# Antibody mutations against an ArsR family regulator

The target is a DNA-binding transcriptional regulator of the ArsR family, from Sphingomonadaceae.

Target sequence: MKNEMIAVVDRASAFLKALSGRSRFLLLCHLLDGEKSVGELARLTEARDTAVSQQLALLRREGMVAARRDGQMIFYTLASEEARQMLEAMYDLFYKQDAAEVQQVQEAIPA

Starting Fv, with heavy chain (HC) and light chain (LC) each numbered sequentially: VH: EVTLKESGPALVKPTQTLTLTCTFSYFSMDTFGLGVGWIRQPPGKALEWLANINKDDSKRYNPSLKNRLTISKDTSKNQVVLTMTNMDPVDTATYYCARMKSNRFDVWGQGTMVTVSS VL: DIQMTQSPSSLSASVGDRVTITCLASEDILFYLAWYQQKPGKAPKLLIYATNKLQSGVPSRFSGSGSGTDYTLTISSLQPEDFATYYCQQSLFYPWTFGGGTKVEIK

Here is the predicted structure of the unmutated complex.
């Protein structure tokens, strides 16, 4: 039965489309280390609050972020384990910054 | 291997300001989700989170410490500094710095014991 | 603030036993739960993050599960090196908070 495979492909495709926007991708990156307000995200991405809010609304509809209210402030956090794992995997693939690689370089250079 | 090491005074008098430095090696704080956090543990007691700082200079503090904490970084020296004002004997603890990777502390320093007494 | 309640606070077990430690969050933490192991005089060591993801280098006898407010660490066959104190930690909302710890002792 290929219906289960097609559902997986469709879900993965929708997920990748949500991730592929530069602005949305950058917002998700800034949420990797915990919740942030719209104002904080606007400052970090050098964008207007209204533009950030619109992108977060789209991500929220896709289930990629969740919001909570704390008094007059709204905080956003990652709500998709798939998004978090993908972003962390991209860190591992593109940056190559871990203890083993740094240690190998230092050990290869004589004192 | 990634390492972190805490340095600072072992003994502080009440009301003084504590300054702790975390010096880390074999990683750079230059990627999303990477940062350094501070955690303390009073003798025989549970762990308590104090503060985080990430590559973008985003900072978070435990509000129970009522603005006594300041965290800063110097990425050219691979250092993170924690300052805690108005020390009290109840602040006696082992202080750890740790690498924050996303939402977890995956590598810890050995810790430094700070005693607050007259 | 999200309170993390660990149970039991201590337990005694023998080598080879299956050990289960529970962590209860005061509100839904959306899988943002890590487990740490700490031996006397040593720094904590990360075992599990995101509820059930095993940290690199951690033996497969450690596993995590849970959702919502209820989370569990399981050691399927206790080894001599597993006698330690275990802490859970939530990282959904600041301040990030730890459980009170569970000490696993030799019976």

All structures here are modeled, and every verdict on binding is a prediction drawn from scoring them, not a measurement.

## Mutant 1

Q: HC S58, in CDR-H2, only grazes target K36 and L44. What does HC S58I do?

A: Predicted binding is far stronger, and the mutation is carried forward. Isoleucine packs against both residues, probably because its larger, nonpolar side chain suits the leucine and the hydrocarbon stem of the lysine. Elsewhere, HC F32 reaches target Y91, while LC L30 and F31 meet target A79.

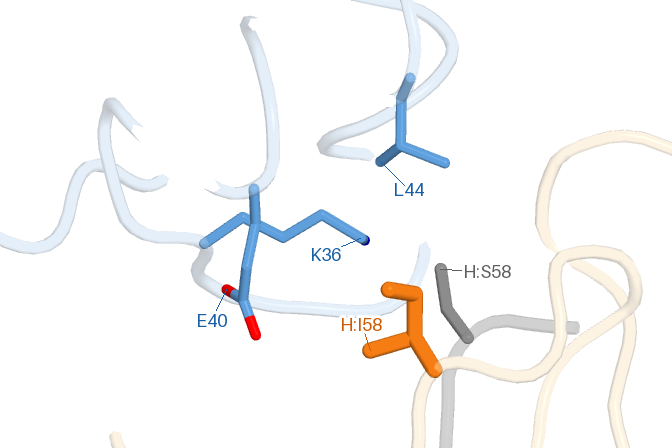
HC S58I, with the old side chain gray, the new one orange, and target K36, E40 and L44 blue. Only one of the repeated predictions is pictured each time, with dashes for its possible hydrogen bonds; the discussion ignores those that don't recur across predictions.

## Mutant 2

Q: HC S102, in CDR-H3, hydrogen-bonds to target E88 and the backbone of target L32. How does HC S102Y compare?

A: It is a better predicted binder and becomes the best design so far. Tyrosine lies against target L32 and E88 and hydrogen-bonds to D92. Its broad ring and longer reach seem to outweigh losing serine's bonds.

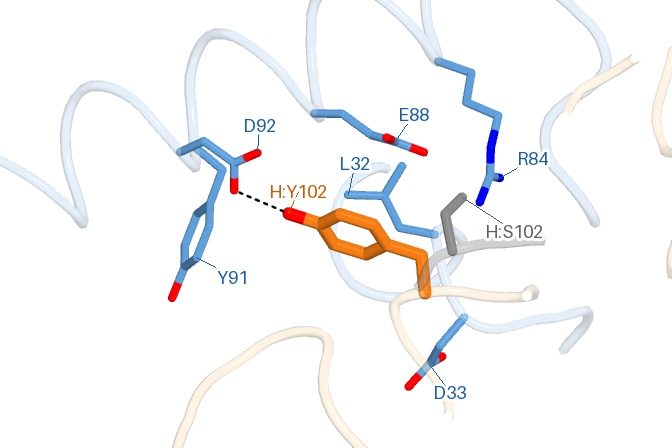
HC S102Y with target L32, E88 and D92.

## Mutant 3

Q: HC T31, in CDR-H1, now touches target Y95 and hydrogen-bonds to it. What follows from HC T31I?

A: Predicted affinity is about the same, so threonine stays. Isoleucine keeps the packing without the hydrogen bond, suggesting that this bond adds little.

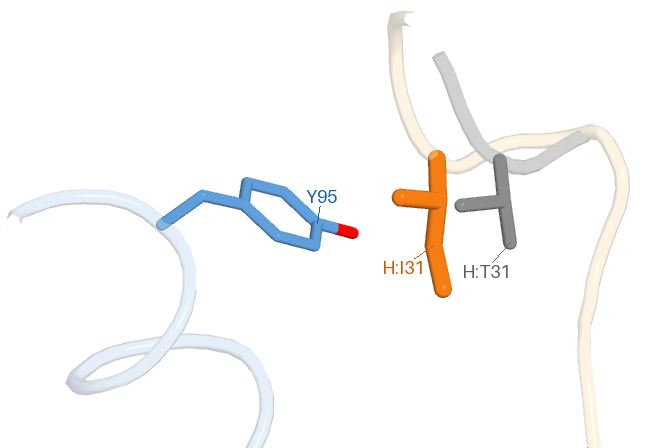
HC T31I beside target Y95.

## Mutant 4

Q: HC F32, in CDR-H1, rests on target C29, H30 and Y91, while HC Y102 engages target L32, E88 and D92. What happens with HC F32L and HC Y102E together?

A: The predicted loss is large, and neither is kept. The model cannot place this mutant reliably, so its contacts are unknown. Losing both rings may strip away packing, and glutamate may be repelled by target E88 and D92, but the mutations' effects cannot be separated.

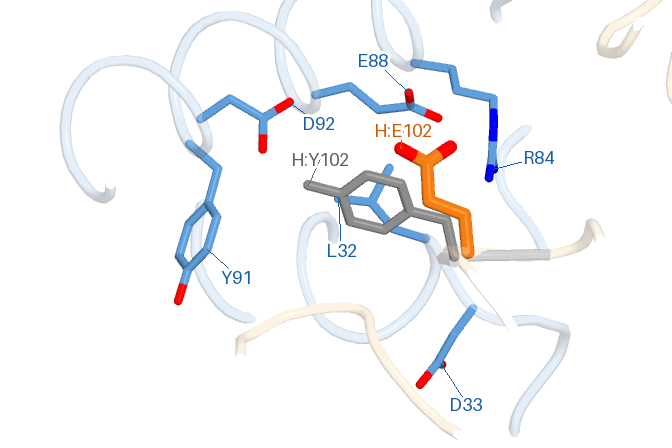
HC Y102E, overlaid on the earlier pose, with target L32, E88 and D92.

## Mutant 5

Q: HC I58 contacts target K36, E40 and L44, and LC F31, in CDR-L1, covers target A79, S80, E81 and R84. How does HC I58S with LC F31Y fare?

A: This is a far poorer predicted binder and is set aside. Serine merely brushes target K36, R43 and L44, and tyrosine packs only against target E81. Reversing mutant 1 probably explains much of the loss, though the tyrosine's share is unknown.

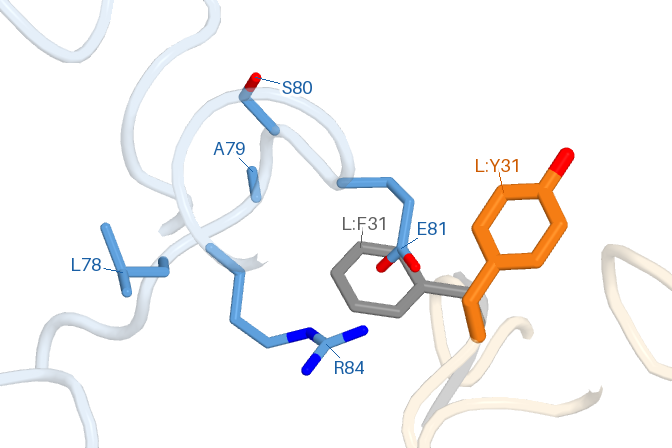
LC F31Y with target A79, S80, E81 and R84.

## Mutant 6

Q: HC D56, in CDR-H2, sits against target L44. What is the effect of HC D56N?

A: Predicted binding is far weaker, so aspartate stays. No dependable bound structure emerges. Asparagine is similar in size but neutral, so the charge or hydrogen-bonding pattern may matter. Aspartate bonds to target H30 in the starting design, but not in the best design so far, leaving that explanation tentative.

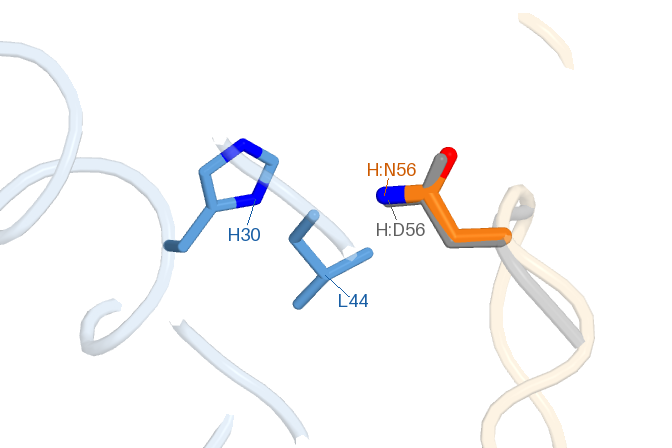
HC D56N, overlaid on the earlier pose, with target H30 and L44.

## Mutant 7

Q: LC F93, in CDR-L3, lies across target E35, R68 and T77. What does LC F93R do?

A: The two designs are about level by the score, and phenylalanine is retained. Arginine packs only against target R68, bringing like charges together. LC Y94 gains a hydrogen bond to the backbone of target D33, which may compensate.

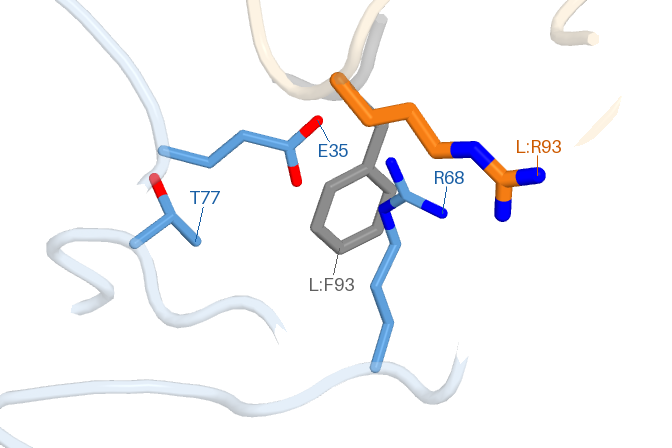
LC F93R with target E35, R68 and T77.

## Mutant 8

Q: LC K53, in CDR-L2, leans on target Q85. How does LC K53L compare?

A: Predicted affinity is lower, and the mutation is dropped. Leucine still touches target Q85, but packing elsewhere against target E40, S80 and Y95 lapses. Lysine's positive charge may suit this polar patch near target E81 better than a hydrocarbon does.

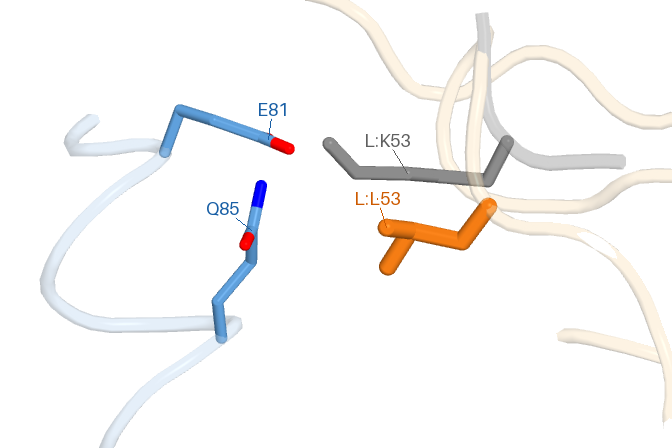
LC K53L with target E81 and Q85.

## Mutant 9

Q: HC R60, in CDR-H2, forms a salt bridge with target E40 and a hydrogen bond to the backbone of target E35. What comes of HC R60W?

A: The result is a predicted loss, so arginine remains. Tryptophan keeps the backbone bond and packs against target D33, G34 and K36, but the salt bridge goes, as do hydrogen bonds from HC N103 and LC Y32 to target R84. Extra packing apparently cannot replace these polar interactions.

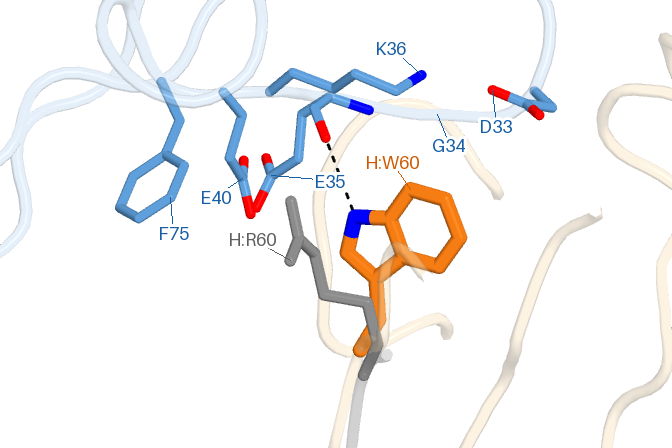
HC R60W with target D33, G34, E35, K36 and E40.

## Mutant 10

Q: LC Y32, in CDR-L1, packs against target L78 and R84, hydrogen-bonding to R84 and the L78 backbone. What happens with LC Y32R?

A: Predicted binding is essentially unchanged, and the mutation is not adopted. Arginine preserves the contacts with target L78 and adds a salt bridge to target E81, but it sits near the positive target R84. Attraction and repulsion may roughly cancel.

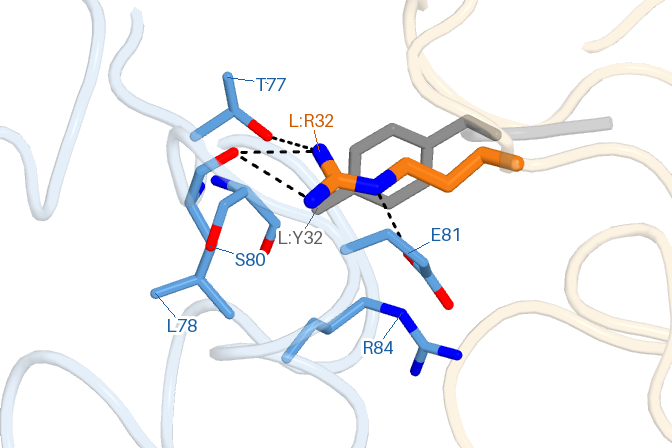
LC Y32R with target L78, E81 and R84.

## Mutant 11

Q: HC D56 has target L44 as its packing partner. How does HC D56L fare?

A: It is inferior by the score and is discarded. Leucine still meets target L44, while HC I58 loses touch with target E40. A nonpolar partner for that target leucine seems unable to supply what aspartate does.

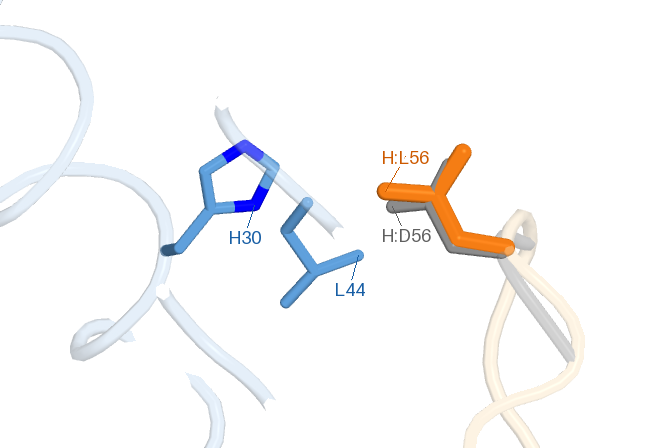
HC D56L with target H30 and L44, the earlier binder overlaid on the mutant's pose.

## Mutant 12

Q: LC Y32 engages target L78 and R84, whereas LC T51, in CDR-L2, makes no lasting target contact. What do LC Y32Q and LC T51I do together?

A: Predicted affinity is higher, and both join the best design so far. Glutamine keeps the bond to the target L78 backbone and adds one to target T77, while isoleucine makes no consistent contact. The LC L92 backbone also bonds to target T77, LC F31 reaches target L78, and LC A50 meets target R84. Hydrogen bonds from HC Y102 to target D92 and HC N103 to target R84 disappear.

The slimmer glutamine may let the light chain settle differently, or isoleucine may adjust its loops. Neither is tested alone, so the credit belongs to the pair.

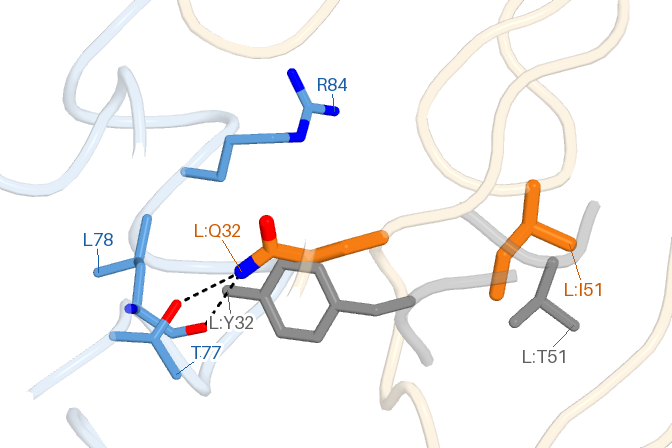
LC Y32Q and LC T51I with target T77, L78 and R84.

## Mutant 13

Q: LC L92, in CDR-L3, touches target T77 and bonds to it through its own backbone. What is the effect of LC L92T?

A: There is no clear predicted gain or loss, so leucine stays. The backbone bond survives, but the packing goes, along with the hydrogen bonds of LC Q32. A new salt bridge from LC K53 to target E81 and contact between HC N103 and target D33 may offset this.

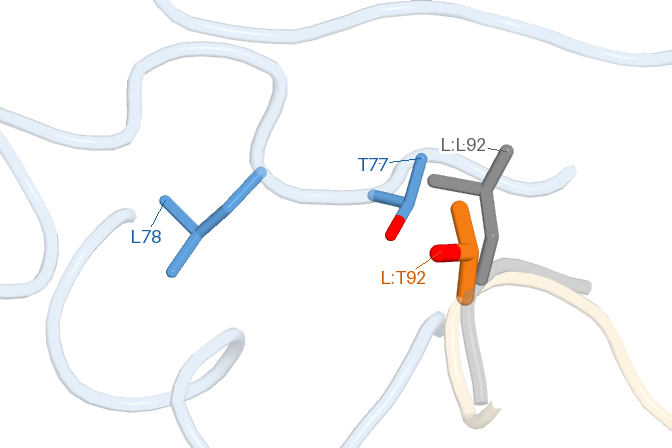
LC L92T with target T77 and L78.

## Mutant 14

Q: HC M100, in CDR-H3, skims target D33, and LC F93 contacts target E35, R68 and T77. How does HC M100D with LC F93M compare?

A: Predicted binding is weaker, and neither mutation is kept. The new aspartate hardly contacts target D33, and the new methionine retains only target R68. Neighboring negative charges or loss of the ring could be responsible. Mutant 7 tolerates losing that ring, which points tentatively toward the aspartate.

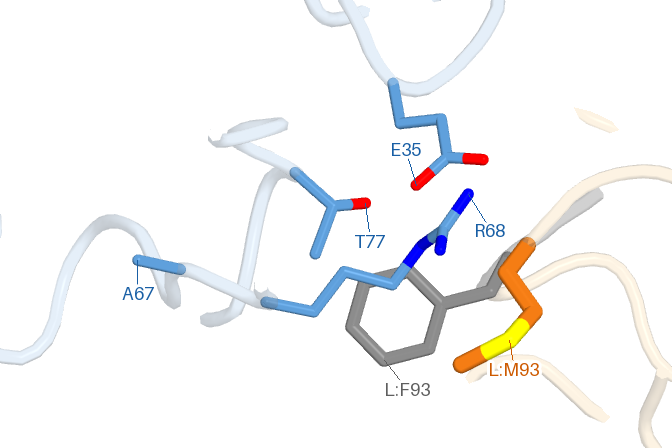
LC F93M with target E35, R68 and T77.

## Mutant 15

Q: HC D56 still rests against target L44. What does HC D56T do?

A: Predicted affinity is far lower, so aspartate is retained. Threonine touches target L44, but HC I58 loses target K36, LC F31 loses target L78, and LC A50 loses target R84. Asparagine, leucine and threonine all remove a negative charge, a plausible common cause that the contacts do not establish.

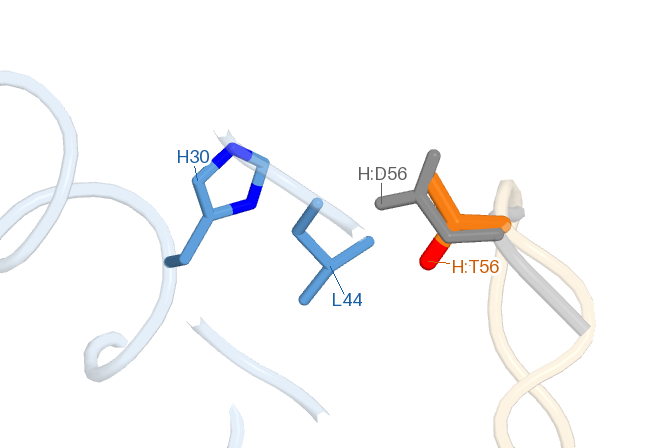
HC D56T with target H30 and L44.

## What the target wants from a binder

Mutant 12 is the best overall and a far better predicted binder than the start. It carries HC S58I, HC S102Y, LC Y32Q and LC T51I, and its interface is modeled with confidence.

Final sequence: VH: EVTLKESGPALVKPTQTLTLTCTFSYFSMDTFGLGVGWIRQPPGKALEWLANINKDDIKRYNPSLKNRLTISKDTSKNQVVLTMTNMDPVDTATYYCARMKYNRFDVWGQGTMVTVSS VL: DIQMTQSPSSLSASVGDRVTITCLASEDILFQLAWYQQKPGKAPKLLIYAINKLQSGVPSRFSGSGSGTDYTLTISSLQPEDFATYYCQQSLFYPWTFGGGTKVEIK

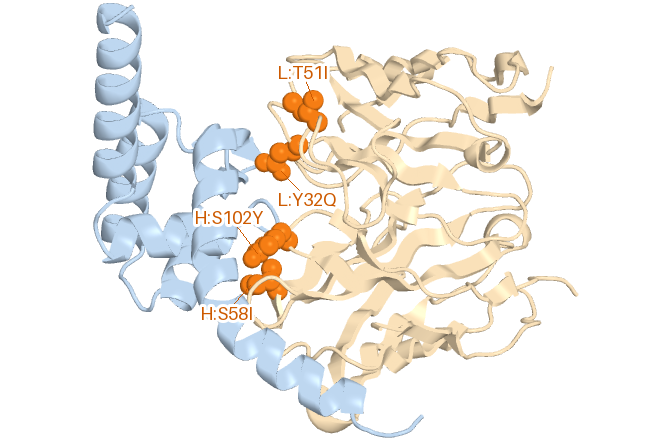
The final complex, with the target pale blue, the binder pale orange, and side chains that differ from the start as orange spheres.

In CDR-H2, the predictions favor a nonpolar isoleucine at HC 58 against target K36 and L44, arginine at HC 60 to pair with target E40, and aspartate at HC 56. They also favor tyrosine at HC 102 over target L32 and E88. The rings of HC F32 and LC F31 supply broad packing, although neither is varied alone.

On the light chain, the predictions favor lysine at LC 53 and a polar glutamine at LC 32 facing target T77 and L78, together with isoleucine at LC 51. HC 31, LC 92 and LC 93 each tolerate the single mutation tried.

The predictions argue against replacing HC D56, shrinking HC I58 to serine, or trading the charge of HC R60 or LC K53 for a hydrophobic side chain. Acidic residues at HC 100 or HC 102, near the target's own acids, also look unfavorable, though that evidence comes only from paired mutations.